# Sequence determinants of a three-helix minibinder at the MazG core domain

The target was the putative catalytic core domain of a bacterial NTP pyrophosphohydrolase, MazG, and the binder was an 86-residue minibinder.

Target sequence: MKTKNKNSKNEINVVDEIMAEVTRATQKFPTWPDDPLHALAVIGEEFGELTKEALQLTYEPHKSSPEAMRKEAIQCAAMSLRFAMSLDRYKHRRCVQHSPTR

Starting binder sequence, the first template: QELSREEFRAILRLSLKIMISALRDLIREARENGADEEEIEILERALRFAEASLDILENSGFLDDEEIFQLFNEIFEEVRAYAKRR

Every structure and every effect described here was computed from predicted complexes, judged at the interface between the two chains, and none was measured in an experiment.

## Helix 3 and the L37 contact of helix 2

The first trial combined three substitutions in helix 3 of the binder: F to Y at position 72, F to V at position 76 and V to L at position 79. The triple variant ranked worse than the starting design, which remained the template. In that template, F72 lay against L50 of the target and V79 against G44, while F76 had no lasting contact. Y72 and L79 both lost their contacts, and V76 gained none. A backbone hydrogen bond between the binder's G34 and the target's C95, distant in sequence from all three substitutions, also disappeared. The hydroxyl of tyrosine may have been poorly suited to the nonpolar surroundings of L50, but the trial could not separate the three changes.

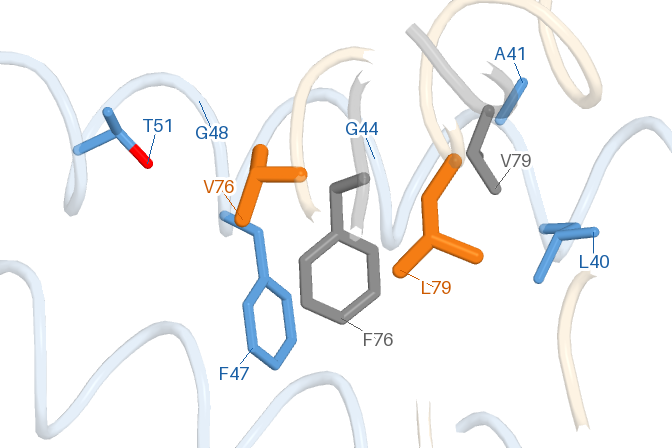
Close-up of V79L and F76V with target residues L40, A41, G44, F47, G48 and T51, showing the old side chains in gray, the new ones in orange and the target in blue. Each close-up shows one of several predicted models, with close polar atoms joined by dashes; the description keeps to bonds found in a majority of the models.

The next trial placed one substitution in each helix: A to K at position 30, L to Y at position 43 and F to D at position 69. Together they were predicted to be strongly deleterious, and the template was kept. A30 had rested on the target's H92, L43 on its L37 and F69 on its A54. The variant complex was not predicted with enough confidence for its new contacts to be read. All three original side chains were nonpolar, and each replacement brought in charge or a polar group, which probably disfavored burial. How much each one contributed remained unknown.

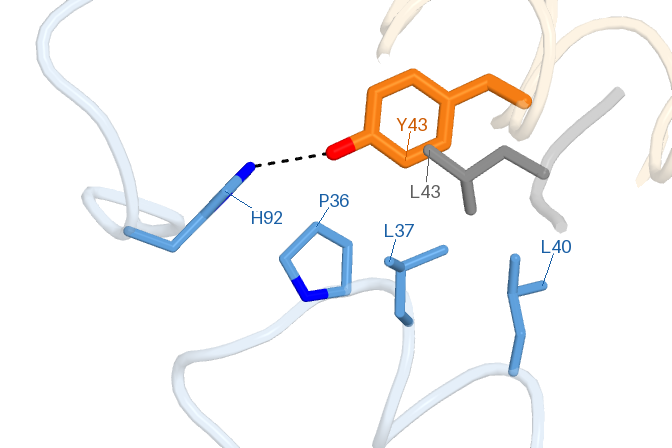
Close-up of L43Y with target residues P36, L37, L40 and H92.

## The length of helix 1

A single substitution followed, L to Y at position 26, in the second half of helix 1. It was predicted to destabilize the complex severely, so the template did not change. L26 was among the best-connected residues of the binder, touching P36, F83, L87, Y90 and H92 of the target. No trustworthy arrangement was obtained for Y26. The likeliest reason is size: tyrosine is bulkier than leucine and carries a polar hydroxyl, and a site enclosed by five target residues may have had no room for it.

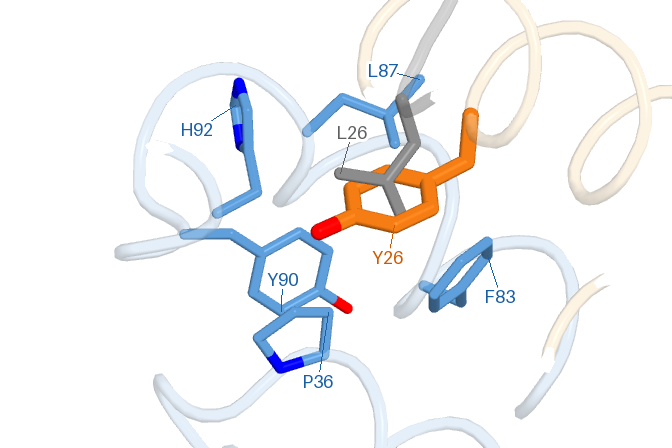
Close-up of L26Y with target residues P36, F83, L87, Y90 and H92.

Near the start of the same helix, the following trial changed A to F at position 10. This variant ranked better and became the new template, so F10 was present in every later design. The small A10 had made no lasting contact with the target. F10 reached E11, V14 and V15, adding a large nonpolar surface where there had been almost none. Since this was the only substitution, the predicted gain could be assigned to it, and the added contact with the two valines is a plausible cause.

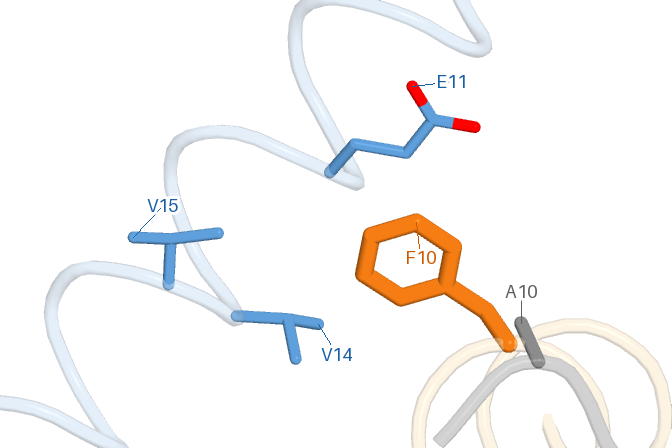
Close-up of A10F with target residues E11, V14 and V15.

Attention then passed briefly to helix 3, with N to Q at position 73. The substitution was predicted to be neutral, and the template stayed as it was. N73 lay against T51 of the target, and Q73 did the same. The two side chains end in the same amide group and differ only by one carbon in length, which fits the absence of any clear effect.

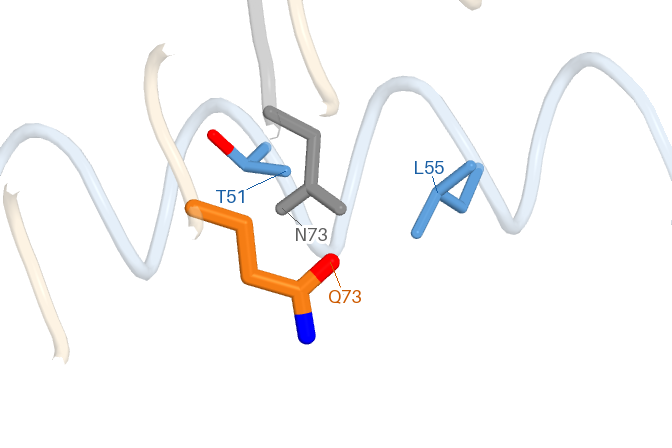
Close-up of N73Q with target residues T51 and L55.

Back in helix 1, one turn beyond E7, I was changed to D at position 11. The variant was expected to be a far weaker binder and was not carried forward. I11 had been in contact with V14, A73 and I74 of the target, all of them nonpolar. The new complex could not be modelled with confidence, so no contacts of D11 can be described. Burying a negative charge among such residues is generally costly, and this probably accounts for the large predicted loss.

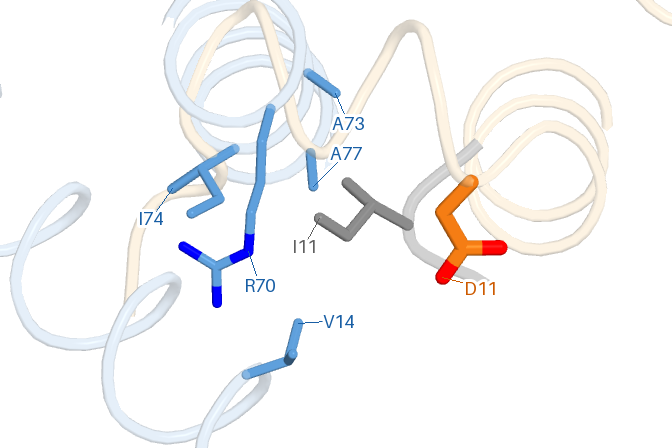
Close-up of I11D, with the variant laid onto the pose of the earlier design, and target residues V14, R70, A73, I74 and A77.

The next trial joined two substitutions in helix 1, M to F at position 19 and L to M at position 23, with a third in helix 2, I to V at position 42. The combination ranked far worse, and the template was retained. The contacts gave little warning of this. M19 had touched I43, S80 and F83 of the target; F19 kept I43 and F83 and exchanged S80 for L40. M23 still lay against F83, as L23 had, and V42 still lay against L37, as I42 had. All the replacements were nonpolar, so loss of hydrophobic character cannot be the explanation. The contacts leave the result unexplained, and none of the three changes can be singled out.

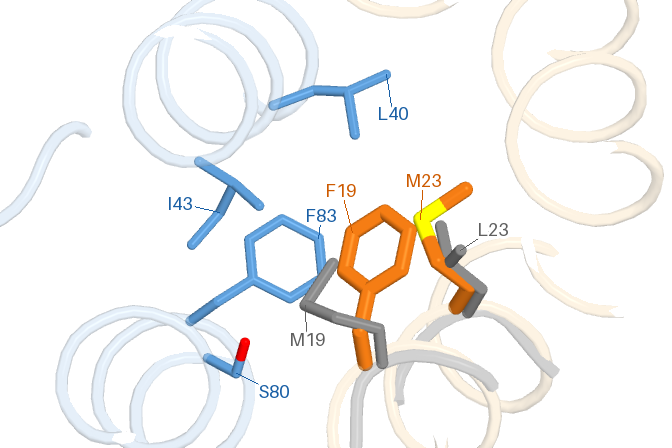
Close-up of M19F and L23M with target residues L40, I43, S80 and F83.

## The L87 and H92 region, with helix 3 opposite

Three substitutions were then made together: Q to S at position 1, in the loop before helix 1, and S to A at position 21 and E to Q at position 29, both in helix 1. The variant was predicted to be beneficial and replaced the template, carrying S1, A21 and Q29 forward alongside F10. Neither position 1 nor position 21 had a lasting target contact before or after. Position 29 changed most. E29 had only grazed L87 and H92 of the target, whereas the side chain of Q29 formed hydrogen bonds to the backbone of L87 and to H92, and also lay against H92. The uncharged amide may suit this polar edge better than a carboxylate, although the trial did not isolate it from the other two changes. F72 also regained its contact with the target's L50.

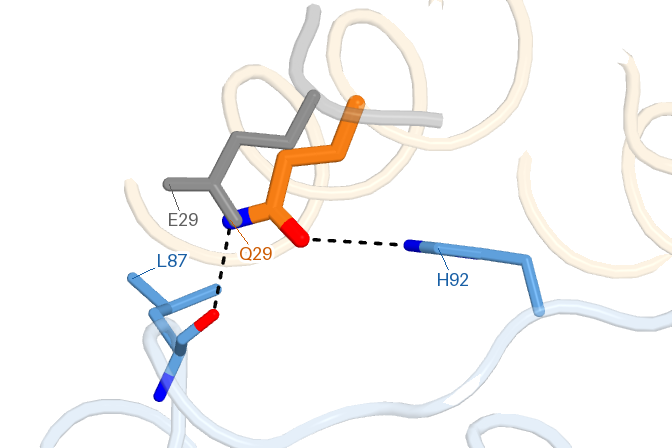
Close-up of E29Q with target residues L87 and H92.

F to L at position 69, in helix 3, came next. The design ranked about level with the template, which was not replaced. F69 had been in contact with L57 and M69 of the target, while L69 settled against L50 instead. Two contacts elsewhere were lost, that of D36 with C95 and that of F72 with L50. Both side chains at position 69 are large and nonpolar, and this shared character may be why the exchange was tolerated.

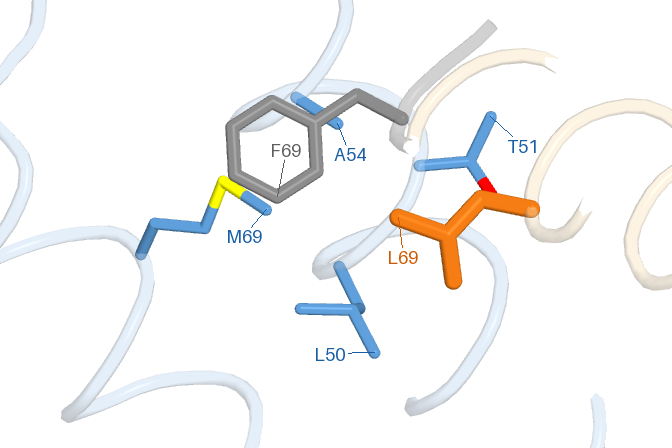
Close-up of F69L, with the old binder laid onto the new pose, and target residues L50, T51, A54 and M69.

The following trial combined N to E at position 33, at the end of helix 1, with E to V at position 66 and V to I at position 79, both in helix 3. Its overall effect was predicted to be neutral, and nothing was carried forward. N33 had rested on H92 of the target, with its backbone hydrogen-bonded to R94. E33 kept that backbone bond and added a salt bridge to R94, but gave up H92. V66 found L55 and I79 found L40, where neither original residue had held a lasting contact. The new contacts brought no predicted gain, perhaps because they lay at the margin of the interface.

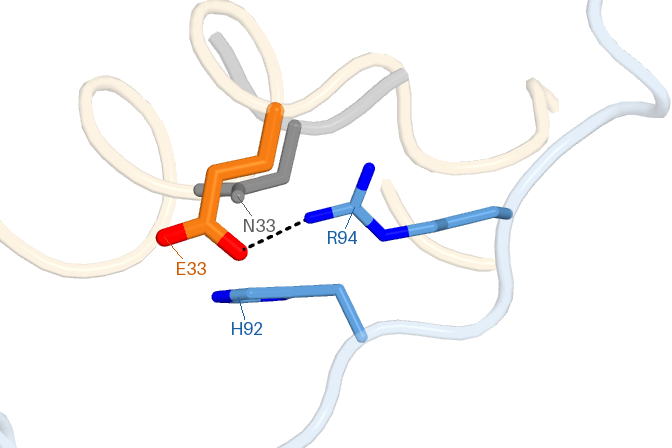
Close-up of N33E with target residues H92 and R94.

## From L26 to the E39 contact

Position 26 was revisited with a gentler change, L to I. It was nevertheless predicted to be deleterious, and L26 stayed in the template. I26 still touched P36, F83, L87 and Y90 of the target but lost H92. Isoleucine has the same number of carbons as leucine and is just as nonpolar, but it branches closer to the backbone. The site therefore appears to be sensitive to side-chain shape as well as to size and polarity.

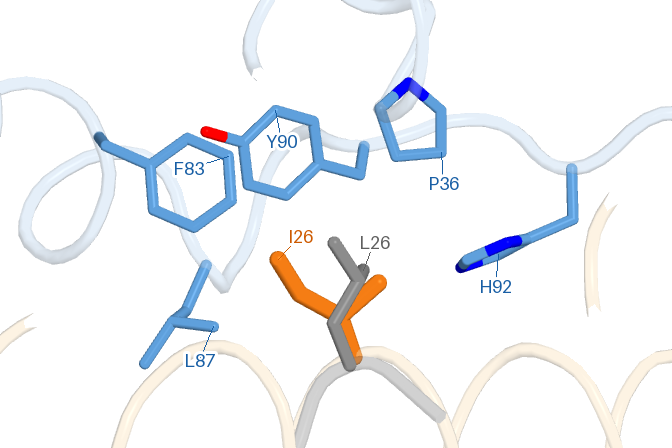
Close-up of L26I with target residues P36, F83, L87, Y90 and H92.

Another triple variant took I to D at position 18 and A to V at position 22, both in helix 1, and E to N at position 39, in helix 2. It was expected to hurt badly, and the template was unaffected. I18 had lain against S80 and L81 of the target, and A22 against F83 and A84. E39 had touched L37 and H92, with side-chain hydrogen bonds to H92 and to the backbone of R93. No reliable picture of the altered contacts emerged. The charge introduced by D18 beside L81 is one probable source of the loss, but V22 and N39 could also have contributed.

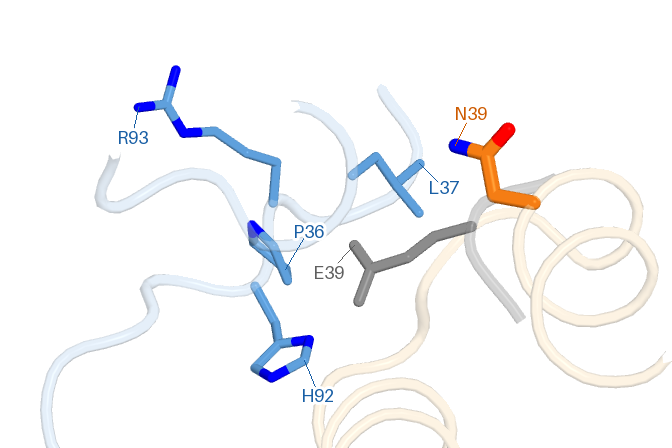
Close-up of E39N with target residues P36, L37, H92 and R93.

N to E at position 33 was next tried alone. It again ranked about the same as the template, which was kept. This time E33 made only slight contact with H92, R94 and Q97 of the target, and the salt bridge to R94 seen in the earlier combination was not reproduced. A charge pair that appears in one model and not in another is probably weak, in keeping with the neutral prediction.

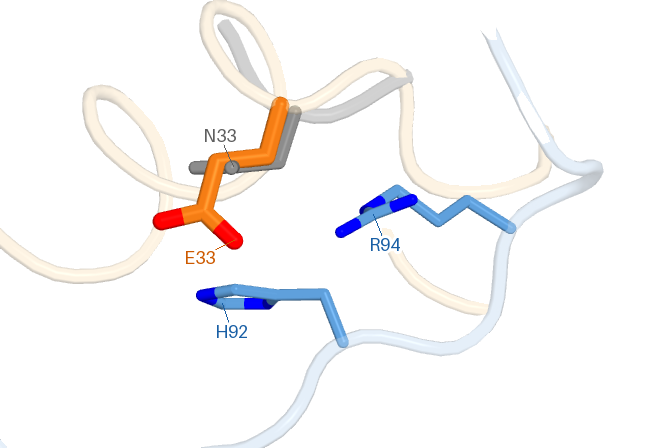
Close-up of N33E with target residues H92 and R94.

E to V at position 66 was likewise tested by itself. It too was predicted to be neutral, and E66 remained. E66 had no lasting target contact, while V66 touched A54 and L55. F69 gained a contact with T51, but F72 lost its contact with L50. The new nonpolar contact may simply have been offset by this loss.

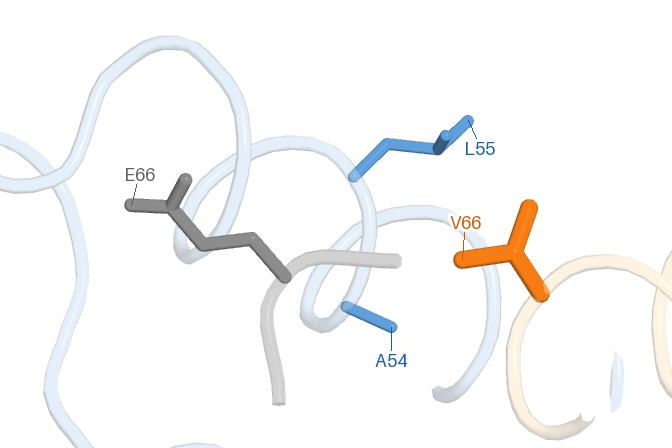
Close-up of E66V, with the old binder laid onto the new pose, and target residues A54 and L55.

## The F83 side of helix 1

Three further substitutions in helix 1 were combined: E to L at position 6, I to L at position 18 and D to N at position 25. The variant ranked worse, and the template was preserved. The substituted residues themselves behaved much as before. L6 only brushed N7 of the target, as E6 had; L18 kept S80 and L81; and N25 kept L87. The differences appeared at their neighbors, where M19 exchanged S80 and F83 for F47, and L26 lost H92. A small shift of the helix might explain this, but its cause could not be traced to any one substitution.

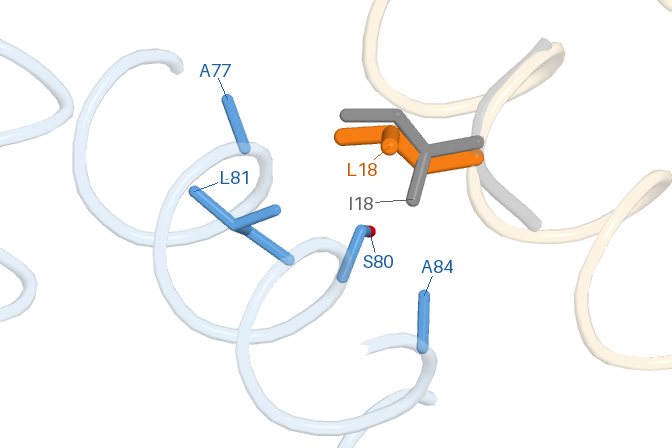
Close-up of I18L with target residues A77, S80, L81 and A84.

The last trial joined L to T at position 23 and Q to F at position 29, in helix 1, with Q to P at position 70, in helix 3. It was predicted to destabilize the complex, and the template stood. L23 had lain against F83 of the target, which T23 scarcely reached. F29 kept a contact with L87 but lost both hydrogen bonds of Q29 and its contact with H92. P70 lost the faint touch that Q70 had made with T58, and D25 no longer met L87. Phenylalanine has no polar group with which to replace the hydrogen bonds of glutamine, which probably contributed, though the share of each change is unknown.

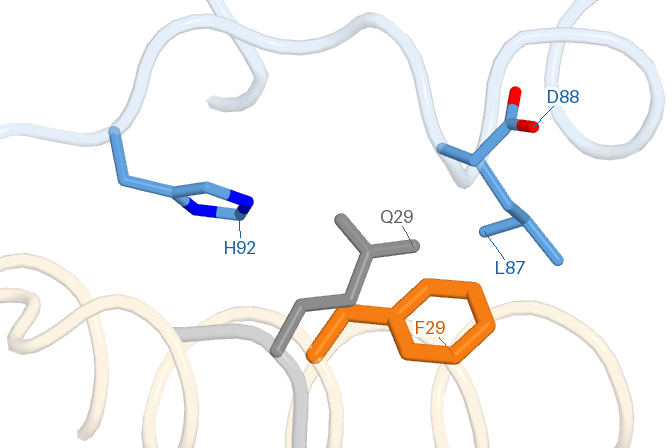
Close-up of Q29F with target residues L87, D88 and H92.

## The assembled interface

The best design overall was therefore the template that combined A10F with Q1S, S21A and E29Q. It was predicted to be a far stronger binder than the starting design.

Final binder sequence: SELSREEFRFILRLSLKIMIAALRDLIRQARENGADEEEIEILERALRFAEASLDILENSGFLDDEEIFQLFNEIFEEVRAYAKRR

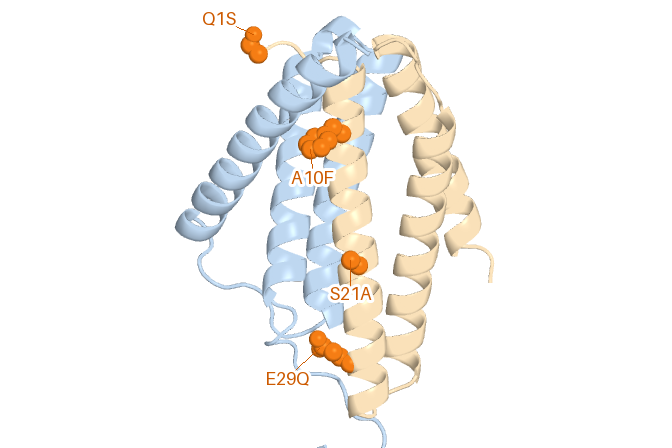
The whole final complex, with the target in pale blue, the binder in pale orange and the side chains that differ from the start shown as orange spheres.

## What this target wants from a binder

The predictions favor a binder whose first helix presents a continuous nonpolar face to the target. At position 10 they favor a large aromatic side chain that reaches V14 and V15, an effect seen in isolation. At position 11 they favor isoleucine over aspartate, also in isolation. At position 26 they favor leucine specifically, since both tyrosine and isoleucine were predicted to be worse when tested alone. Isoleucine at position 18, methionine at 19 and leucine at 23 are best kept, although the evidence there comes only from combined substitutions.

Around L87 and H92, the predictions favor polar side chains that can form hydrogen bonds. Glutamine at position 29 accompanied a gain and phenylalanine a loss, each time with other changes present. Glutamate at position 39 makes similar contacts with H92 and R93, but its replacement was tested only within a group.

Helix 3 appears more permissive. Position 69 accepted leucine in place of phenylalanine, whereas aspartate appeared only in a strongly unfavorable combination, so a large nonpolar residue is the safer choice. Substitutions at positions 33, 66 and 73 were predicted to be neutral on their own, and these sites offer freedom rather than obvious gains.

The predictions advise most clearly against placing a charge in the nonpolar face of helix 1 and against altering the shape of the side chain at position 26. They also suggest that a new contact at the margin, even a salt bridge, should not be assumed to strengthen binding.